# Designing a minibinder against RuvC

The target is the crossover junction endodeoxyribonuclease RuvC from Bacillaceae.

Target sequence: MNPGELMLGMDLSLSSPAFCVSTVKKGKIQVFHLSHLKTNDKKGFGYRLFEIYNHVINIMEEYPVSVAVKEKGFSRHIATTAKLRGVDGVAALAVYERLNIEEMPEIAPTTIKKIVTGDGKADKEMVFQGVQNFLYRPIEFTKTKSKYDESDALGVCIAYATQKRLLV

Starting 65-residue binder: NKKKKEEDKKMKEILKLVKKLEKDYKVKVELFGGDVIVTISKNGFTNILDFDSLKDAVDFLEKKV

Predicted structure:
């Protein structure tokens, strides 16, 4: 990833995935897009995957991203892990189809938290506050608790840019 | 001066367009480091757009209305 190129950061889940499109400008993160979904839990798994797939495609149609990166998913529940693998699968498919990227990079949650806050065990509020220190300019998040999903997606972008040595 | 009058005219136009858009969106327009920043949000979507000029920001807002 080069400076000025757009990245798509994703915090994937079946129920409340979140997305951030950003770049590095003057050693800070410039955000172009934040979104979160609440997928329709009255619909089946395939429909909810379709909602997520379409959203990822729509972002990439609107923003000329050159990379996509996700938070590495984890759950101790086997049924939840299986559903998360389905979500990961449709996101990976969308990214491959649009960007021809065969292996989307992923970053561990503890790594993201350490980069953003200095504490690998940071809670949601600490991450939300921490991401704002990396911004080229202040931005407004949604006013609901979904702001934490949005800041998690932004945290993915921050962590990726830091690992690529684009942030100072 | 002439440049300031033109900028004032564009700002009034922006305000008019923002008021129209506020029926469906949360809209914020800012000046930052010589850029015009438009933040537009709806239903969990937020887009943050940078423009080099007030004219370009007006053009975007007009198409969004």
């Amino acid at each position: 990833m080069n400076p000025g190129e757009l990245m798509l950061g994703m915090d994937l889940s079946l129920s409340s995935p979140a997305f951030c499109v950003s770049t590095v400008k003057k050693g800070k993160i410039q955000v172009f897009h934040l979104s979160h979904l609440k997928t329709n839990d009255k619909k089946g798994f395939g429909y909810r995957l379709f909602e997520i797939y379409n959203h990822v495609i729509n972002i990439m149609e609107e923003y000329p991203v050159s990379v996509a990166v996700k938070e590495k998913g984890f759950s101790r529940h086997i049924a939840t892990t299986a559903k998360l693998r389905g979500v990961d699968g449709v996101a990976a498919l969308a990214v491959y189809e649009r960007l021809n990227i065969e292996e989307m990079p992923e970053i561990a949650p503890t790594t993201i938290k350490k980069i953003v806050t200095g504490d690998g065990k940071a809670d949601k509020e600490m991450v939300f506050q921490g991401v704002q220190n990396f911004l080229y300019r202040p931005i407004e998040f949604t006013k609901t608790k979904s702001k934490y999903d949005e800041s998690d997606a932004l945290g993915v972008c921050i962590a990726y840019a830091t690992q690529k040595r684009l942030l100072v | 001066n002439k440049k300031k009058k033109e900028e004032d005219k564009k700002m009034k136009e922006i305000l008019k367009l923002v008021k129209k858009l506020e029926k469906d969106y949360k809209v914020k327009v800012e000046l930052f480091g010589g850029d015009v920043i438009v933040t537009i949000s709806k239903n969990g979507f937020t887009n943050i757009l940078d423009f080099d000029s007030l004219k370009d920001a007006v053009d975007f807002l007009e198409k969004k209305v």

All structures and binding changes described here are computed predictions, not measurements.

## The binder's sheet

The first variant makes the substitution I37D in the binder's second strand, where the isoleucine lies against the target's R137. Is it predicted to bind worse than the starting design? Yes, and it finds no reliable placement on the target. Aspartate might seem a natural partner for arginine, but this position probably needs nonpolar bulk against the arginine's long stem.

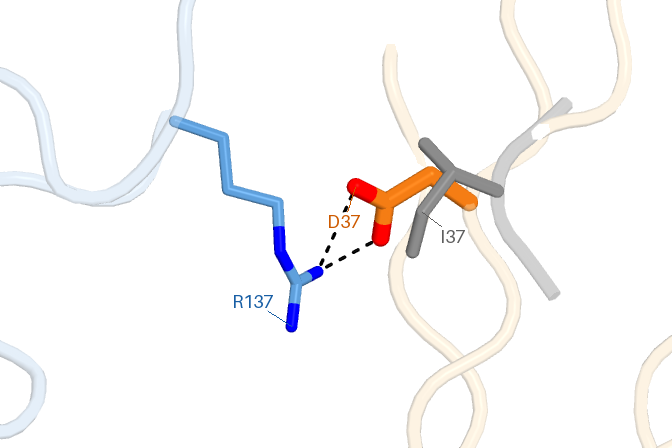
Binder substitution I37D beside target R137, with the old side chain gray, the new one orange and target residues blue. Only one of the repeated predictions is pictured each time, with dashes for its possible hydrogen bonds; the text goes by what most predictions agree on, which may be fewer bonds.

Next come F32Y, I37Y and G44M together. Binder F32 rests on target Y136 and R137, I37 on R137, and G44 hydrogen-bonds to target H36, backbone to backbone. Would these substitutions impair recognition? No, predicted recognition holds steady, and the starting design remains the working design.

Y32 adds contact with target P138 and a hydrogen bond to the backbone of Y136, while Y37 stays on R137. M44 keeps the backbone bond and leans on target H36 and L37. R137 trades its salt bridge with binder D50 for one with E30. Extra contacts need not mean a better interface.

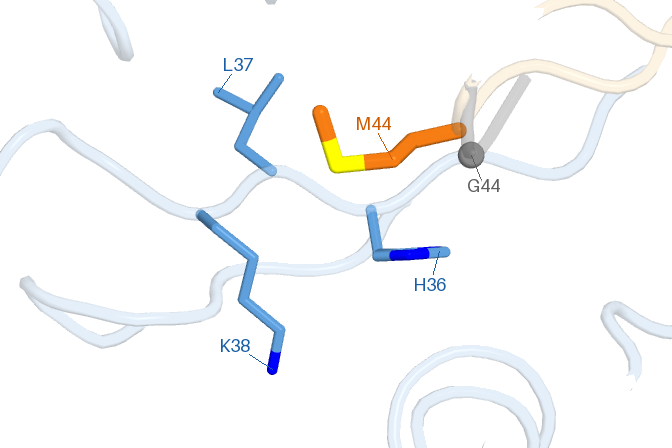
Binder substitution G44M with target H36, L37 and K38.

In the binder's third strand, I48 nestles against target V31, F32 and I139 and pairs its backbone with that F32. Does I48Q help or harm? It harms predicted binding, leaving the complex uncertain. A polar amide is probably a poor match for this hydrophobic patch.

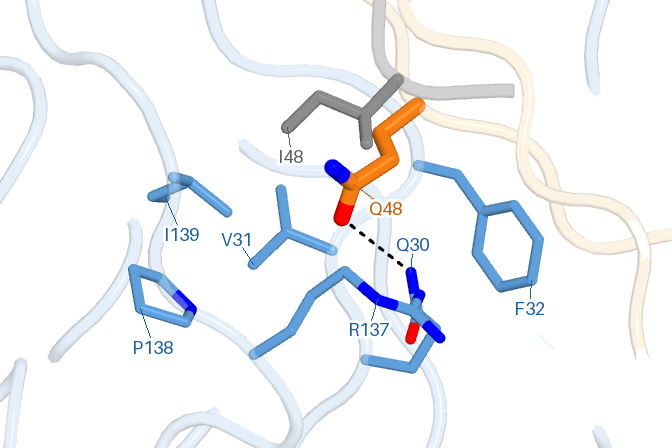
Binder substitution I48Q among target V31, F32 and I139.

Now combine F32Y, N47D and L49E. Binder F32 lies on target Y136 and R137, N47 hydrogen-bonds to H33 and Y63, and L49 only grazes Y63. Is this variant expected to bind worse? Yes, and no convincing arrangement emerges. The new acids may be unwelcome near the target's E62, though their effects cannot be separated.

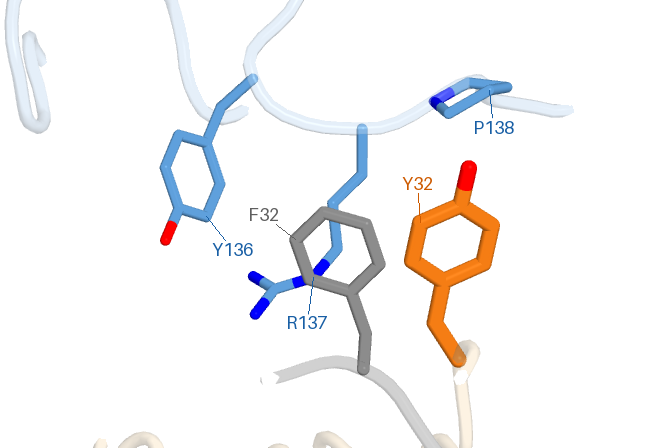
Binder substitution F32Y with target Y136, R137 and P138.

Take F32Y alone, adding a hydroxyl to the ring that meets target Y136 and R137. Is it true that recognition would suffer? No, it is predicted to stay level, and the working design keeps its phenylalanine. The tyrosine retains contact with R137 only. Its tolerance here suggests that N47D, L49E or both caused the previous loss.

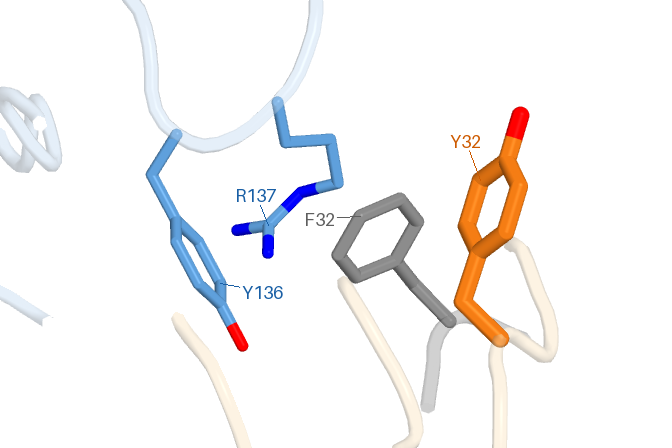
Binder substitution F32Y beside target Y136 and R137.

## Along the third strand

The next variant carries K28R, F45L and T46D. Binder K28 forms a salt bridge with target E140, F45 covers S35, L37 and H55, and T46 pairs its backbone with L34. Help or harm? Harm, the prediction says, with no settled binding mode. Arginine keeps the charge, so likelier causes are the smaller side chain at 45 or the aspartate at 46, which favors strands less than threonine does.

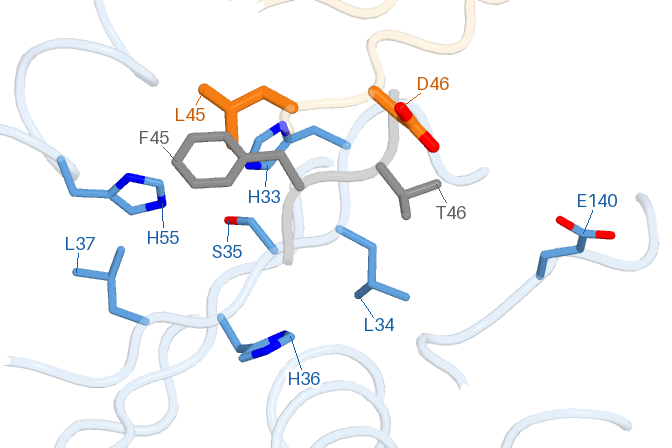
Binder substitutions F45L and T46D near target L34, S35, L37 and H55.

Consider I37Y, T46W and D50S. Binder I37 touches target R137, T46 bonds to the backbone of L34, and D50 makes a hydrogen bond to Q30 and a salt bridge with R137. Is predicted binding worse than for the working design? It is, and the binder's position becomes unclear. Y37 was tolerated earlier in other company, which points toward tryptophan's bulk or the missing charge at 50.

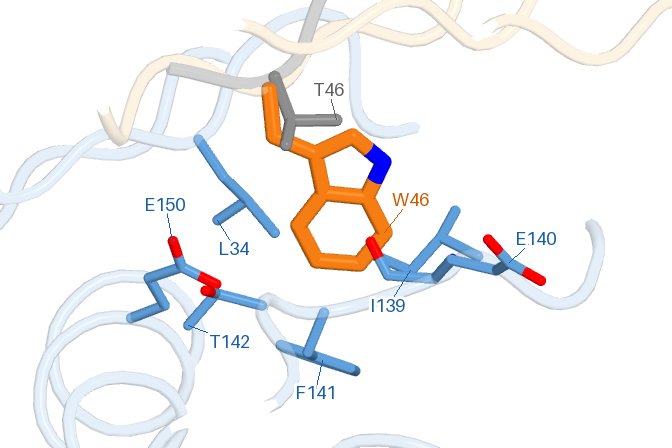
Binder substitution T46W, laid onto the earlier design's pose, near target L34, I139 and E150.

N47F puts an aromatic ring in place of the amide that hydrogen-bonds to target H33 and Y63. Would that impair recognition? Yes, according to the prediction, which offers no dependable complex. Phenylalanine's side chain cannot make those bonds and may also be too large for the space.

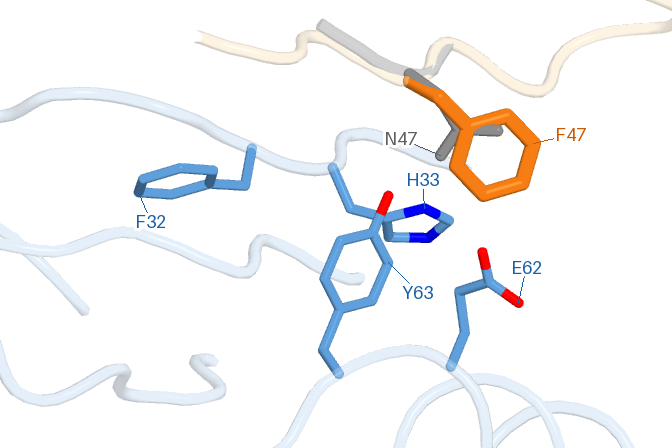
Binder substitution N47F with target H33, E62 and Y63.

I48Y, L49M and D50E alter consecutive binder residues: the isoleucine on target V31, F32 and I139, the leucine brushing Y63, and the aspartate linking Q30 and R137. Do they help or harm? They harm modelled binding, and the binder has no clear seat. Tyrosine may crowd the hydrophobic patch, or glutamate may overreach its partners.

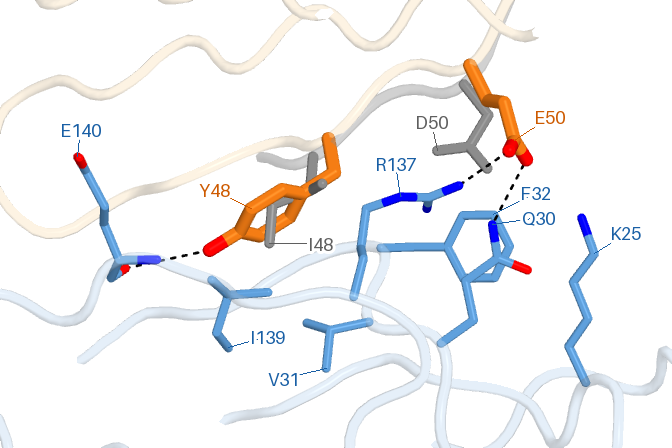
Binder substitutions I48Y and D50E near target Q30, V31, F32, R137 and I139.

Another variant joins K28P, N47D and D50L. Binder K28 pairs with target E140, N47 with H33 and Y63, and D50 with Q30 and R137. Should we expect weaker binding? Yes, it is predicted to be worse, without a trustworthy placement. Any of these could be responsible: proline disrupts strands, aspartate lacks asparagine's side-chain donor, and leucine cannot form a salt bridge.

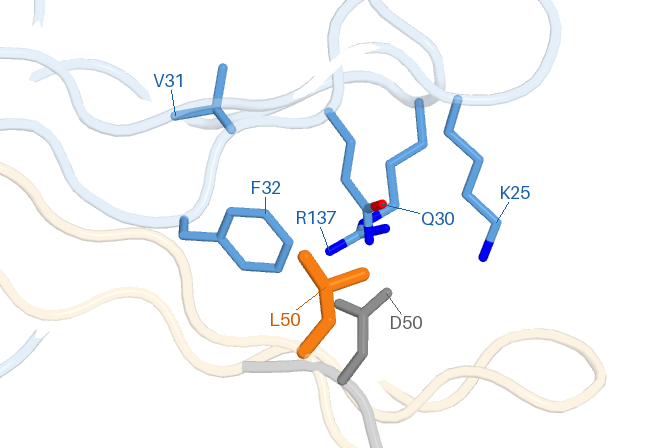
Binder substitution D50L, laid onto the earlier design's pose, near target Q30 and R137.

Suppose we make F32L, F45H and D50Y. Binder F32 sits on target Y136 and R137, F45 on S35, L37 and H55, and D50 engages Q30 and R137. Would recognition decline? In the prediction it does, and the docking is unresolved. Both phenylalanines give way to smaller residues and the acid disappears, so the cause cannot be pinned down.

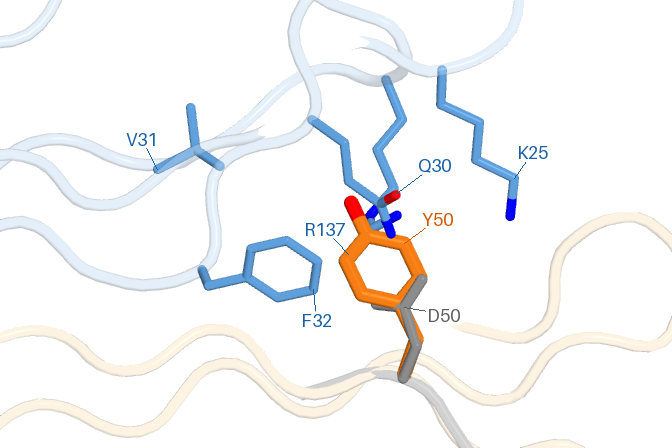
Binder substitution D50Y, laid onto the earlier design's pose, near target Q30 and R137.

## The first strand and the polar contacts

V27I enlarges a residue in the binder's first strand that has no lasting contact with the target. Does it help or harm? Neither, really: predicted binding is comparable, and valine stays. Isoleucine also remains clear of the target, and both side chains suit a strand, which probably explains the indifference.

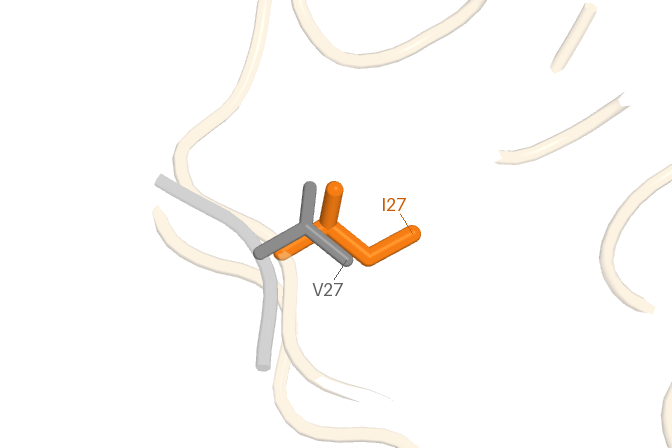
Binder substitution V27I, with no target residue close enough to draw.

D50S, on its own, replaces the aspartate that bonds to target Q30 and R137. Is this variant predicted to bind worse? Yes, and it loses a well-defined placement. Serine is shorter and uncharged, so the acid's contacts appear to matter. This substitution could have been enough to explain the result for I37Y, T46W and D50S.

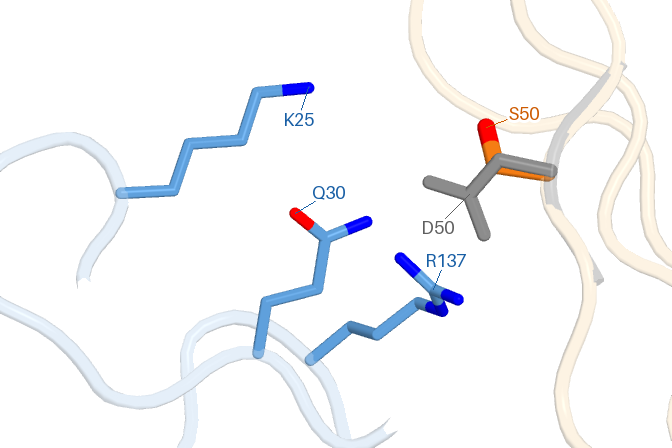
Binder substitution D50S, laid onto the earlier design's pose, with target K25, Q30 and R137.

Now try K26V, I37V and N47L. Binder K26 bridges to target E140 while lying near the like charge of K143, I37 meets R137, and N47 bonds to H33 and Y63. Would the combination impair recognition? It would, as modelled, leaving no credible complex. Losing the amide at 47 is a plausible cause, given N47F, but the other substitutions may contribute.

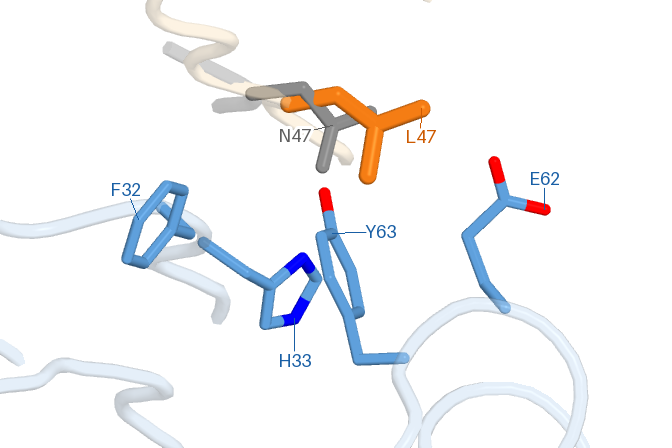
Binder substitution N47L with target H33, E62 and Y63.

## Where the third strand begins

F45P replaces the binder ring that lies across target S35, L37 and H55. Does it help or harm? It harms predicted binding, and no stable placement appears. Proline removes the aromatic surface and probably distorts the backbone between G44 and T46, both of which bond to the target's backbone.

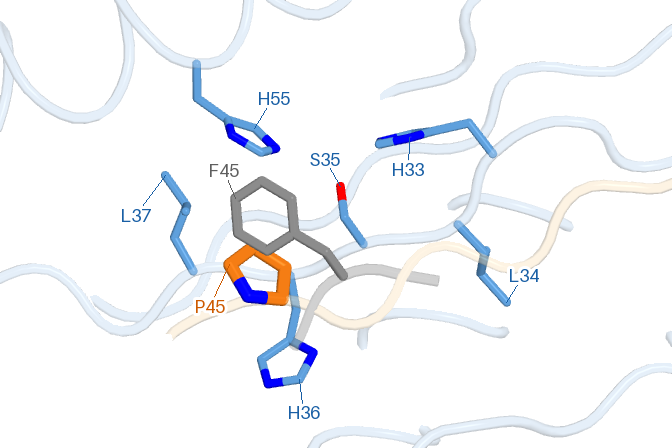
Binder substitution F45P near target S35, L37 and H55.

F45W puts a larger ring at the same position, where phenylalanine meets target S35, L37 and H55. Is it predicted to bind worse? No, it is far better, and it becomes the working design.

The tryptophan contacts target H33 and the helix residues H55, N58 and I59, and it hydrogen-bonds to E62. Binder N47 also gains a bond to E62, while binder F32 loses touch with target Y136. The indole likely succeeds because it fills the space between the target's strand and helix while offering an NH that phenylalanine lacks.

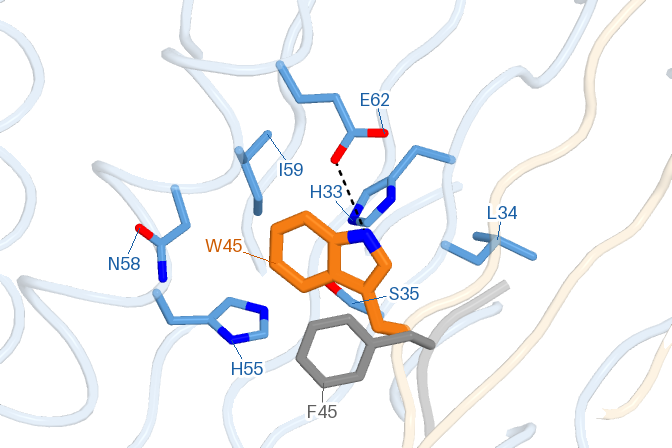
Binder substitution F45W with target H33, H55, N58, I59 and E62.

## Around target R137 and E140

With W45 in place, the next variant adds L15E, E30K and I37V. Neither L15, in the binder's helix, nor E30, in its first strand, touches the target consistently, while I37 rests on R137. Would recognition be impaired? No, it is predicted to improve, and all three substitutions enter the working design.

K30 forms a salt bridge with target E140, which binder K28 gives up. V37 stays on R137, and E15 remains out of contact. Binder D35 gains a salt bridge with R137, and binder F32 reaches target P138. Better charge matching is a reasonable explanation, but no single substitution can take the credit.

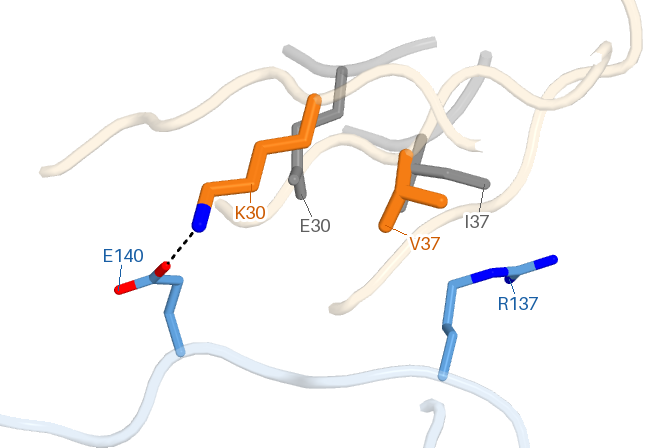
Binder substitutions I37V and E30K with target R137 and E140.

Next are D35E, T39Q and L49Y. Binder D35 pairs with target R137, T39 just brushes E140, and L49 now has no persistent contact. Help or harm? Neither, by prediction, so the working design stands. E35 keeps the salt bridge, Q39 lies against target I139 and E140 and bonds to the latter's backbone, and Y49 skims E62. Binder T46 stops packing against target L34, which may offset those gains.

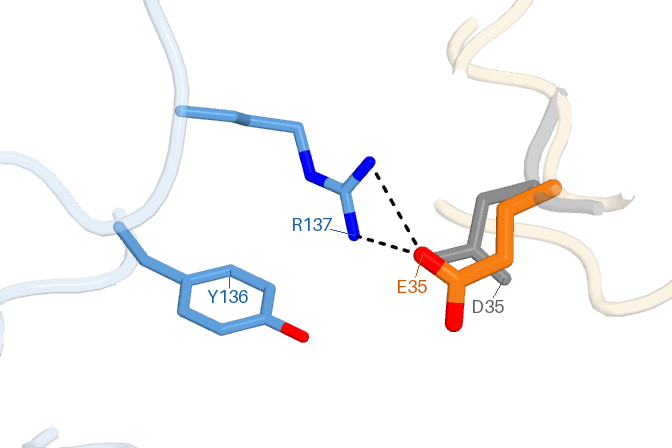
Binder substitution D35E beside target Y136 and R137.

D50Q puts a neutral amide in place of the binder acid that holds target Q30 and R137. Is predicted binding worse than for the working design? Yes, far worse, and the complex is no longer well defined. Glutamine can hydrogen-bond but is longer and cannot form the salt bridge. Even with W45 and D35 present, the aspartate seems hard to replace.

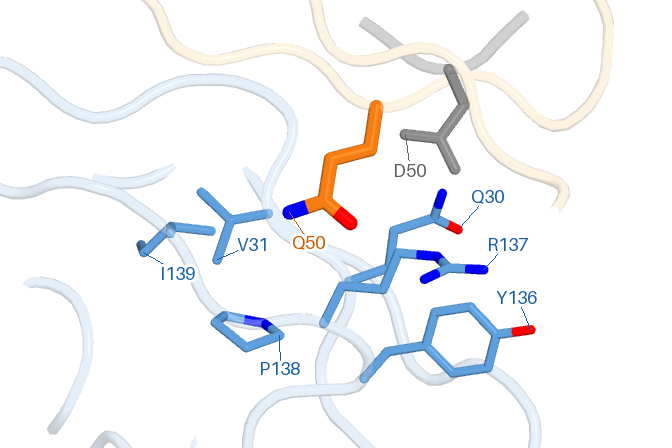
Binder substitution D50Q near target Q30, V31 and R137.

## What this target wants

The best design carries L15E, E30K, I37V and F45W. It is predicted to bind far better than the start, with a confidently modelled interface.

Final sequence: NKKKKEEDKKMKEIEKLVKKLEKDYKVKVKLFGGDVVVTISKNGWTNILDFDSLKDAVDFLEKKV

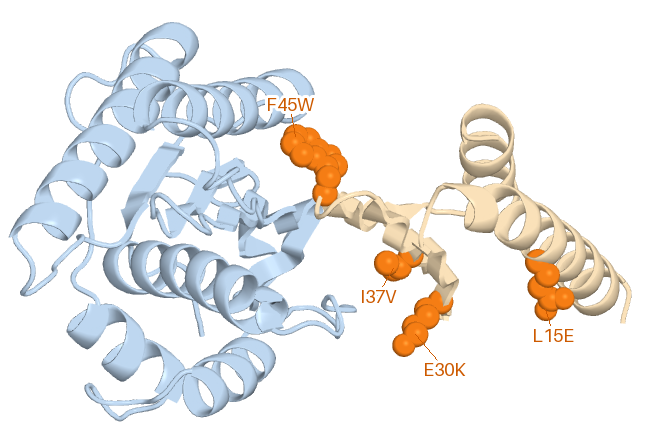
The final complex, with the target pale blue, the binder pale orange and the side chains that differ from the start as orange spheres.

The predictions favor a binder that extends the target's sheet, with binder G44, T46 and I48 pairing with the backbones of target H36, L34 and F32. Along this strand they favor tryptophan at 45, reaching the target's helix and E62, and asparagine at 47, bonding to E62 and Y63. They also favor isoleucine at 48, against target V31, F32 and I139, and aspartate at 50, beside Q30 and R137.

Around target R137, the favored design offers an aromatic ring at binder position 32, an acid at 35 and a nonpolar residue at 37, with a lysine at 30 facing target E140. This region accepts some variation, whereas every variant that replaced N47, I48 or D50 was predicted to bind worse. The substitutions most clearly to avoid are aspartate at 37, proline at 45, phenylalanine at 47, glutamine at 48, and serine or glutamine at 50.